# Editing an antibody Fv against a DUF3303 domain-containing protein

Target, a DUF3303 domain-containing protein: MPYLLVNIYFPPHKGQEIGKKTLEVFQKFPEDPSIAKRVLQGAVMRTKNGILSMSVSEIPEGKLEEAIDRTNELLDAFSEIEGVNAEVLTVATLVEAMEMIGLKMPS

Starting antibody Fv: VH: QVQLQQSGPRLVRPSQTLSLTCAISGDSITNGPNLWSWIRQSPSRGLEWLGRTLVFLKPTNKYAVSVESRITVNPDTSRNQFTLQLNSVTPEDTALYYCARHNMVRIRGGDRDYWGQGTLVTVSS VL: QSALTQPASVSGSPGQSITISCTGTSSDVRLLKYVHWYQQHPDKAPKVLLYEVNKRASGVSSRFSGSKSGNTASLTISGLQAEDQADYHCQSSDSNYRGVFGGGTKLTVL

Folding the sequences together gives this model.
């Protein structure tokens, strides 16, 4: 079962604009656990690429394409804001990664 | 900078298997939610999407209905490449074949697809 | 492909505006949701021009614009120039996430 990492980078001076947009986005795109279950919502830190907001969702089996479609619509809401960049990554658990190389984690 | 380099035979006889390879540099086949696709082009049919692989944990593949019974797209994560295998070819499979990367994530300012150089494959006796 | 229909050719004179249509079936709700447009010059791979109906790829002139109404997406080229002579392809994916290309349109600049 994959995780989807969504990283949003923005300039520090855009914080108010991002904050207001984030409230709009949460109202327009409420959590739908049948597509993506929240694990981490908006952990924030300063980086060399601006302010990073990191989110992690657990994606139900067979829902990756639908979850990415929804993520794209969410990211479109931020696209009006100058200097916003995003990346979306698919991530395995340690158990899953170990299994792919033929190793089994202790139970 | 992502680059896709194609290789494989340019002449294939009818009933044989067409096999092409797309080698990836500047990116990993396992990075992000990328679609690694094969597309072909002929004067009579234009651009035709054949299929793609999405590599996450294990590959998940989708194929065009028109070739579904004959096509396989195989990722090779250790060599950072993916292949097209099209079985039982006929002269109608003569086309210019492209590999491509399409990012499923569409954000402002960044979404140019990356395409291989193309391989013209002729199917004839 | 029959799922996305484009005119085989269009033509226009320098300075004019032209529109290329891409029509899909109404039975597939996803087919026209995320339409992309590719420009292809002779002997070159296609290059993305517009994505998601109306968003221009990096470096693409504002003379290129896109729209959608009903089951038809449109590419409009204003201020037509000689270098715009090329093939233009619409592309999307269906509700099963299979790729679909339109048949392509040859644009001739007179």
């Amino acid at each position: 079962m994959p995780y989807l990492l969504v990283n949003i980078y923005f300039p520090p001076h855009k914080g108010q604009e991002i904050g207001k947009k984030t409230l709009e986005v949460f109202q327009k795109f409420p959590e739908d656990p049948s597509i993506a279950k929240r694990v981490l919502q908006g952990a924030v830190m300063r980086t060399k690429n601006g302010i990073l907001s990191m989110s992690v969702s657990e994606i139900p089996e067979g829902k990756l394409e639908e979850a990415i479609d929804r993520t794209n619509e969410l990211l479109d809401a931020f696209s009006e804001i100058e200097g916003v960049n995003a990346e979306v990554l698919t991530v395995a658990t340690l158990v899953e990664a170990m299994e792919m190389i033929g190793l089994k984690m202790p139970s | 900078q992502v680059q896709l380099q194609q290789s494989g035979p340019r002449l294939v006889r009818p009933s044989q298997t067409l096999s092409l390879t797309c080698a990836i540099s500047g990116d990993s086949i396992t990075n992000g939610p990328n679609l690694w696709s094969w597309i072909r082009q002929s004067p009579s049919r234009g651009l035709e999407w054949l299929g793609r692989t999405l590599v996450f944990l294990k590959p998940t593949n989708k194929y065009a209905v028109s070739v579904e019974s004959r096509i396989t797209v195989n990722p090779d994560t250790s060599r950072n490449q993916f292949t097209l295998q099209l079985n039982s070819v006929t002269p109608e499979d003569t086309a210019l074949y492209y590999c491509a990367r399409h990012n499923m994530v569409r954000i402002r300012g960044g979404d140019r697809d990356y395409w291989g150089q193309g391989t013209l494959v002729t199917v004839s006796s | 492909q029959s799922a996305l229909t484009q005119p085989a050719s269009v033509s226009g004179s320098p300075g004019q505006s032209i529109t290329i249509s891409c029509t899909g079936t109404s039975s597939d709700v996803r087919l026209l949701k995320y339409v992309h447009w590719y420009q292809q010059h002779p002997d070159k791979a296609p290059k993305v021009l517009l994505y998601e109906v109306n968003k221009r790829a990096s470096g693409v002139s504002s003379r290129f614009s896109g729209s959608k109404s009903g089951n038809t997406a449109s590419l409009t080229i204003s201020g037509l120039q000689a270098e715009d002579q090329a093939d233009y392809h619409c592309q999307s994916s269906d509700s099963n996430y299979r790729g679909v290309f339109g048949g392509g349109t040859k644009l001739t600049v007179l």

The target site combines an acidic helix, bearing Glu65, Asp69, Glu73 and Asp76, with a largely nonpolar strand around Val88 and a patch at Ala92 and Met100. The light chain faces the helix, while the heavy chain reaches all three areas. Numbering is sequential along each chain. Every structure here, and every gain, loss or lack of change, is computed rather than measured.

## 1. Heavy-chain R52Y/L57F

What do two aromatic rings in CDR-H2 do to the starting design?

Result: The predicted effect is neutral. Heavy-chain Tyr52 hydrogen-bonds to target Glu65 where arginine made a salt bridge. Heavy-chain Phe57 still lies against target Ala92 and Met100, trading Glu96 for Ala97. The starting design remains the current lead.

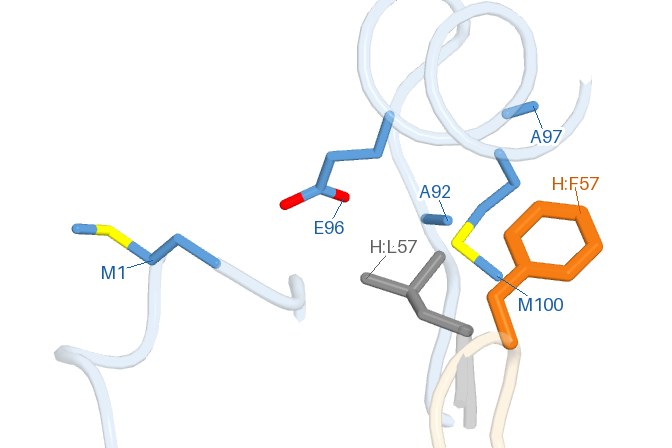
Heavy-chain L57F, with the old side chain gray, the new one orange and target residues including Ala92, Glu96, Ala97 and Met100 blue. Dashes in these pictures mark polar contacts in a single prediction; a bond that most other predictions lack is treated as absent in the text.

## 2. Heavy-chain R108G/light-chain Y97H

What happens when both side chains shrink?

Result: This mutant is predicted to bind about as well as the current lead. Heavy-chain Gly108 gives up hydrogen bonds to the target backbone at Ser79 and Ile81. Light-chain His97 stays against target Glu65 but loses the bond to Asp69. These bonds appear dispensable here.

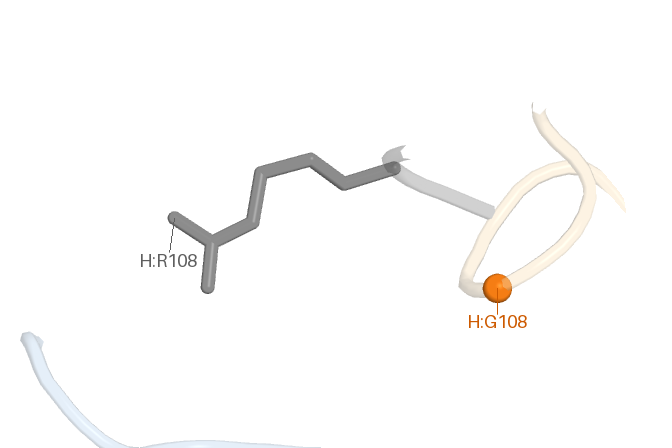
Heavy-chain R108G, with the old binder laid onto the new pose and no target residue close enough to draw.

## 3. Heavy-chain L54N/light-chain Y97F

How does adding an amide and removing a hydroxyl play out?

Result: The modelled interaction is essentially unchanged. Heavy-chain residue 54 only grazes target Leu64 either way. Light-chain Phe97 cannot hydrogen-bond to target Asp69 but rests against Glu65 and Glu66, so the ring may suffice.

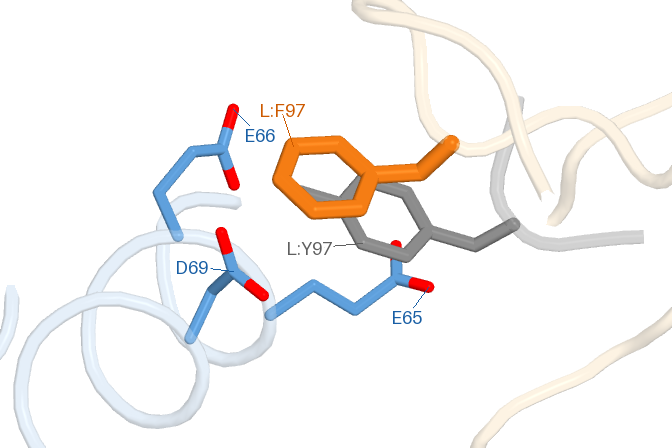
Light-chain Y97F beside target Glu65, Glu66 and Asp69.

## 4. Heavy-chain V105T/R106H

How does CDR-H3 respond to neighbouring edits?

Result: Predicted binding stays about level. Heavy-chain Thr105, similar in shape to valine, still meets target Val88. Heavy-chain His106 stays against target Asn72 and hydrogen-bonds to it and Asp76, plausibly standing in for arginine.

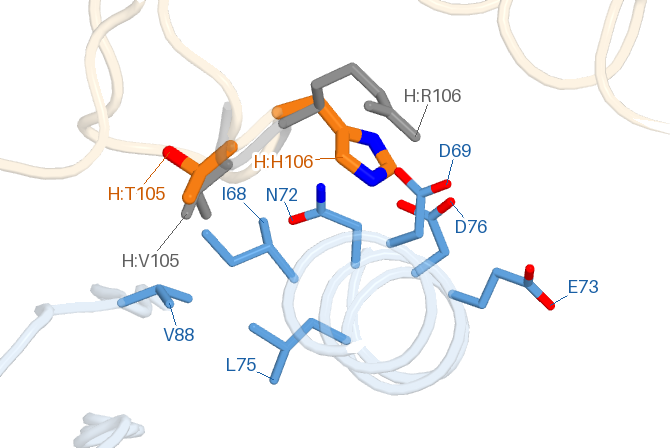
Heavy-chain V105T/R106H near target Asn72, Asp76 and Val88.

## 5. Heavy-chain G32N/F56R

What follows from placing polar groups along the target strand?

Result: The predicted effect is again neutral. Heavy-chain Asn32 meets target Leu89 and hydrogen-bonds to Thr90, which glycine hardly reached. Heavy-chain Arg56 forms a salt bridge with target Glu96 but gives up phenylalanine's contact with Val91 and Ala92. Gains and losses may cancel.

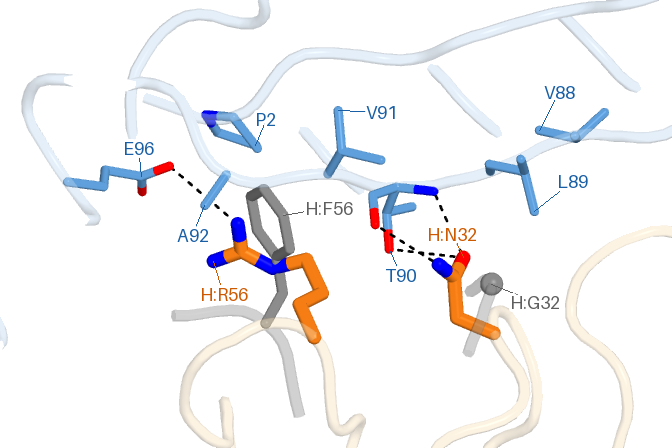
Heavy-chain G32N/F56R with target Pro2, Val88 through Ala92, and Glu96.

## 6. Heavy-chain P33N/light-chain Y34N

What does an asparagine in each chain's first CDR do?

Result: The pair is predicted to stabilize the complex, and this mutant becomes the current lead. Heavy-chain Asn33 exchanges proline's contact with target Ile68 and Val88 for a hydrogen bond to Thr90. Light-chain Asn34 loses tyrosine's bond to target Glu73 and only brushes Asp69, while heavy-chain Leu35 settles against target Glu65. An amide suits threonine's hydroxyl, but neither edit can be credited alone.

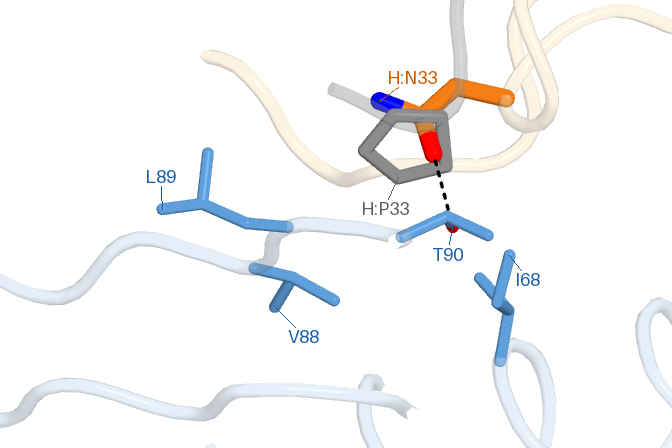
Heavy-chain P33N near target Ile68, Val88, Leu89 and Thr90.

## 7. Heavy-chain L54F/light-chain K33L

How do a bulkier side chain and a removed charge combine?

Result: This mutant is predicted to bind far worse. In the current lead, heavy-chain Leu54 touches target Leu64 and light-chain Lys33 pairs with target Glu73. The mutant cannot be placed reliably on the target, so there are no new contacts to explain the loss.

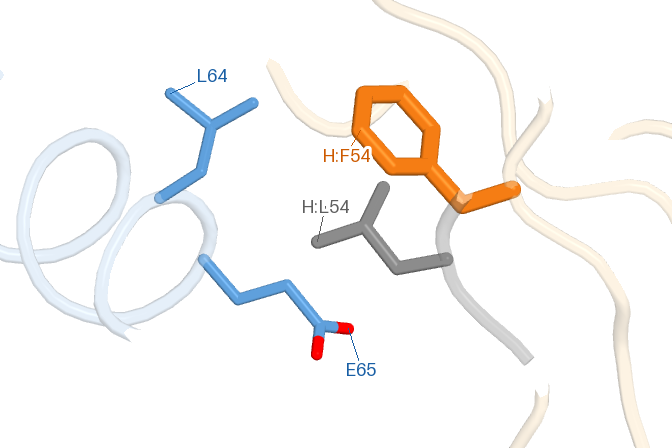
Heavy-chain L54F near target Leu64 and Glu65.

## 8. Heavy-chain L35W/R108S

What if one side chain grows while another shrinks?

Result: The modelled interaction gets weaker. Heavy-chain Trp35 keeps contact with target Glu65, and heavy-chain Ser108 gains hydrogen bonds to target Asn85 and the Ala86 backbone. However, the binder shifts and heavy-chain Asn33 loses its bond to target Thr90, possibly to accommodate tryptophan's bulk.

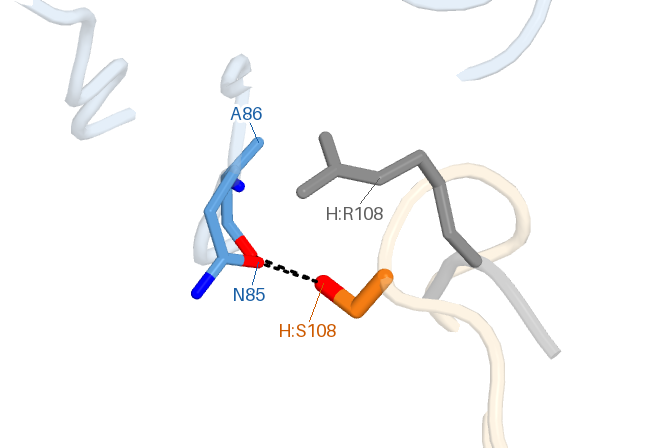
Heavy-chain R108S near target Asn85 and Ala86, with the old binder laid onto the new pose.

## 9. Heavy-chain F56Y/light-chain Y97K

What comes of a new hydroxyl and a new positive charge?

Result: The predicted effect is negative. Heavy-chain Tyr56 keeps phenylalanine's contacts and adds hydrogen bonds to the target backbone at Val91 and Ala92. Light-chain Lys97 pairs with target Asp69 but covers less of the helix, and light-chain Arg30 loses its own bridge to that aspartate. Lysine may merely displace an existing partner while sacrificing the ring.

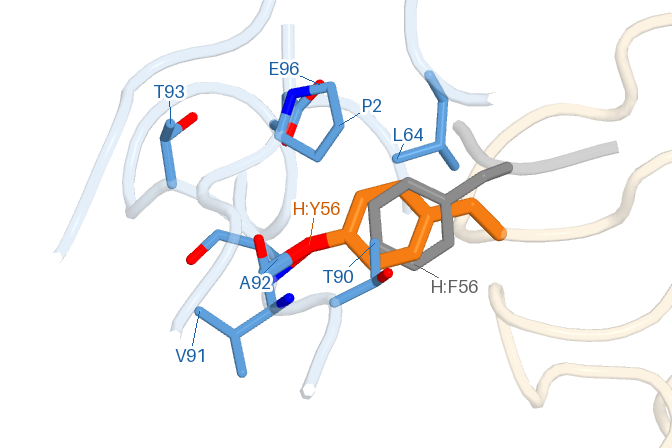
Heavy-chain F56Y near target Pro2, Thr90, Val91 and Ala92.

## 10. Heavy-chain L35H/V105Y

How do rings fare in place of two aliphatic side chains?

Result: They are predicted to destabilize the complex severely. Heavy-chain Leu35 and Val105 sit against target Glu65 and Val88, respectively, in the current lead. Rings might crowd these spots, but the mutant yields no trustworthy arrangement in which to check.

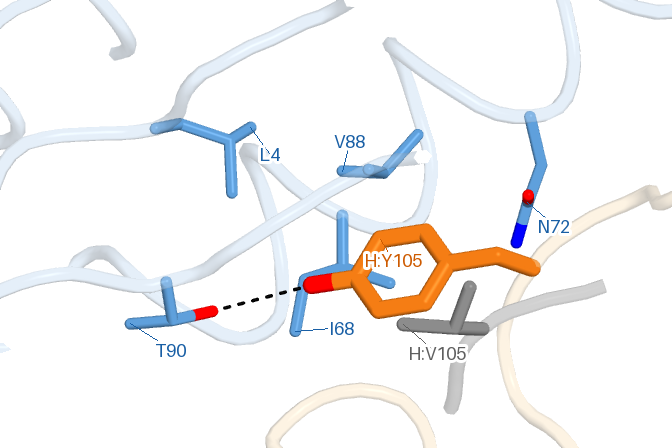
Heavy-chain V105Y near target Ile68, Asn72, Val88 and Thr90.

## 11. Heavy-chain L57T/T60D

What is the effect of a more polar CDR-H2?

Result: The modelled interaction gets stronger, and both edits join the current lead. Heavy-chain Thr57 keeps leucine's contact with target Glu96 and Met100 but releases Ala92. Heavy-chain Asp60 just reaches target Gly62, where threonine had no lasting contact, and heavy-chain Leu54 now meets target Glu65. These small changes do not clearly explain the gain.

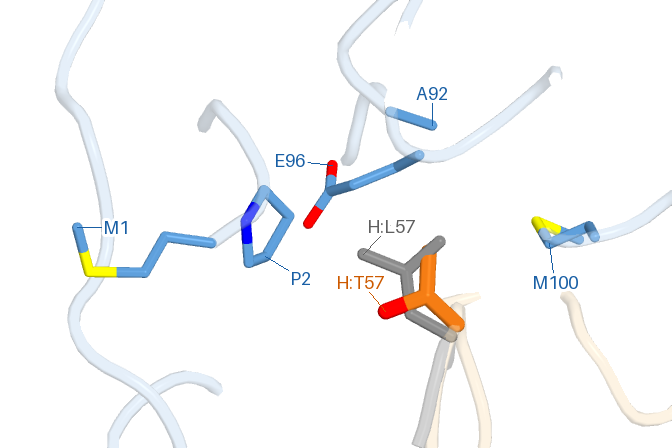
Heavy-chain L57T near target Ala92, Glu96 and Met100.

## 12. Heavy-chain R106H/G110Y

What happens when CDR-H3 acquires two rings?

Result: This mutant is predicted to bind better and becomes the current lead. Heavy-chain His106 loses arginine's salt bridge to target Asp76 but still lies against Asn72, bonding to it through the binder's backbone. Heavy-chain Tyr110 skims target Glu87, which glycine did not reach. Replacing flexible glycine might steady the loop, though the contacts leave the cause open.

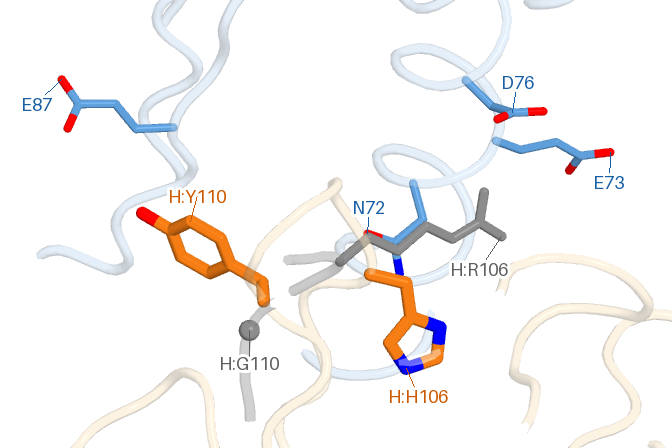
Heavy-chain R106H/G110Y near target Asn72, Glu73, Asp76 and Glu87.

## 13. Heavy-chain T57L/M104W

How does restoring leucine alongside a new tryptophan turn out?

Result: The predicted effect is strongly negative. Heavy-chain Leu57 trades target Glu96 for Ala92. Heavy-chain Trp104 retains methionine's contacts with target Glu65, Ile68 and Asn72, but the binder moves. Heavy-chain Asn33 loses its bond to target Thr90, and heavy-chain Asp60 approaches the like-charged target Glu65. The large ring may force this shift, although the edits are not separated.

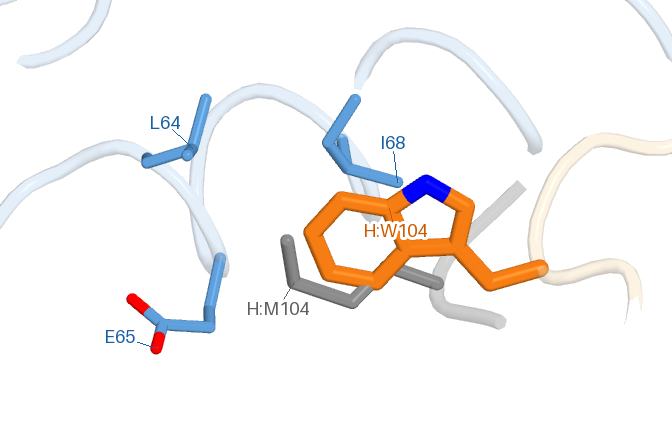
Heavy-chain M104W near target Leu64, Glu65 and Ile68.

## 14. Heavy-chain L54F/R108L

What does L54F do with a different partner edit?

Result: The modelled interaction gets much weaker. Heavy-chain Phe54 contacts target Leu64, as leucine did. Heavy-chain Leu108 grazes target Ala86, replacing an arginine with no persistent contact. The contacts do not explain the drop, but sharing L54F with mutant 7 suggests that the ring fits poorly.

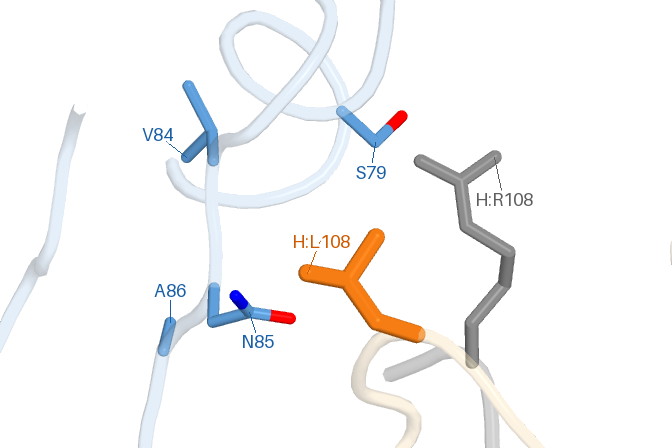
Heavy-chain R108L near target Ser79, Val84, Asn85 and Ala86.

## 15. Heavy-chain L54P/light-chain Y97K

How does a CDR-H2 proline combine with the CDR-L3 lysine?

Result: The pair is predicted to destabilize the complex greatly. Heavy-chain Pro54 loses leucine's hold on target Leu64 and may distort its loop. Light-chain Lys97 bridges to target Asp69 but gives up tyrosine's broad contact with Glu65, Glu66 and Asp69. Either loss could contribute.

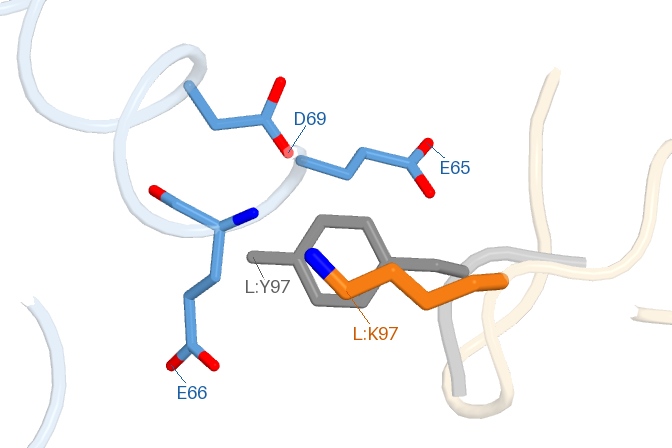
Light-chain Y97K beside target Glu65, Glu66 and Asp69.

## 16. Heavy-chain R108Q/light-chain K33N

What if two positive charges become neutral amides?

Result: Predicted binding is about the same, so the current lead stands. Heavy-chain Gln108, unlike arginine, contacts target Glu87 and hydrogen-bonds to the Val88 backbone. Light-chain Asn33 loses the salt bridge to target Glu73, which may be unimportant or offset by those gains.

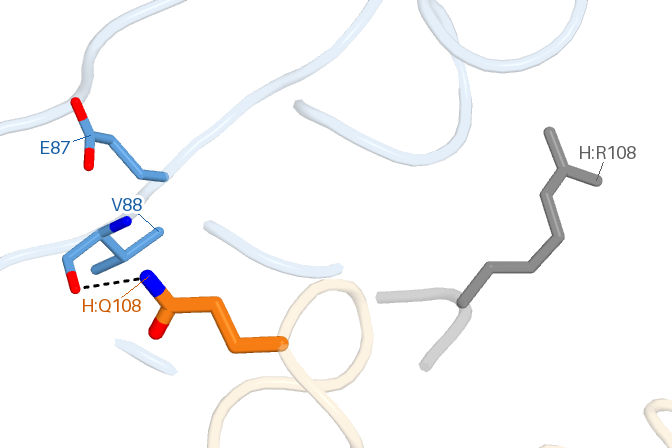
Heavy-chain R108Q near target Glu87 and Val88, with the old binder laid onto the new pose.

## What this target wants from a binder

Mutant 12 ranks highest and is predicted to bind far better than the start, with moderate confidence in its modelled interface. It carries heavy-chain P33N/L57T/T60D/R106H/G110Y and light-chain Y34N.

Final sequence: VH: QVQLQQSGPRLVRPSQTLSLTCAISGDSITNGNNLWSWIRQSPSRGLEWLGRTLVFTKPDNKYAVSVESRITVNPDTSRNQFTLQLNSVTPEDTALYYCARHNMVHIRGYDRDYWGQGTLVTVSS VL: QSALTQPASVSGSPGQSITISCTGTSSDVRLLKNVHWYQQHPDKAPKVLLYEVNKRASGVSSRFSGSKSGNTASLTISGLQAEDQADYHCQSSDSNYRGVFGGGTKLTVL

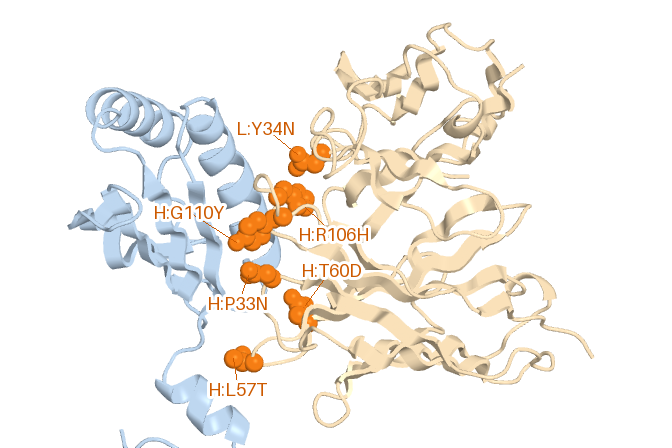
The final complex, with the target pale blue, the binder pale orange and side chains that differ from the start as orange spheres.

Along the target strand and nearby patch, the predictions favor nonpolar contact with a well-placed amide. Heavy-chain Phe56 covers target Pro2 and Thr90 through Ala92, heavy-chain Val105 and Ile107 meet target Val88 and Ala86, and heavy-chain Asn33 hydrogen-bonds to target Thr90.

On the helix, they favor medium-sized nonpolar side chains, heavy-chain Leu35, Leu54 and Met104, around target Leu64, Glu65 and Ile68, plus a ring at light-chain position 97. Heavy-chain Met104 and His106 offer backbone hydrogen bonds to target Asn72. Heavy-chain Arg52 and light-chain Arg30, Lys33 and Lys55 pair with the target's acids, though not every bridge appears necessary.

The predictions disfavor mutants with rings at heavy-chain positions 35, 54, 104 or 105, including proline at 54, or with lysine at light-chain position 97. Because all edits come in pairs, these preferences are inferences. Overall, the predictions favor preserving the fit across helix and strand over simply adding polar contacts.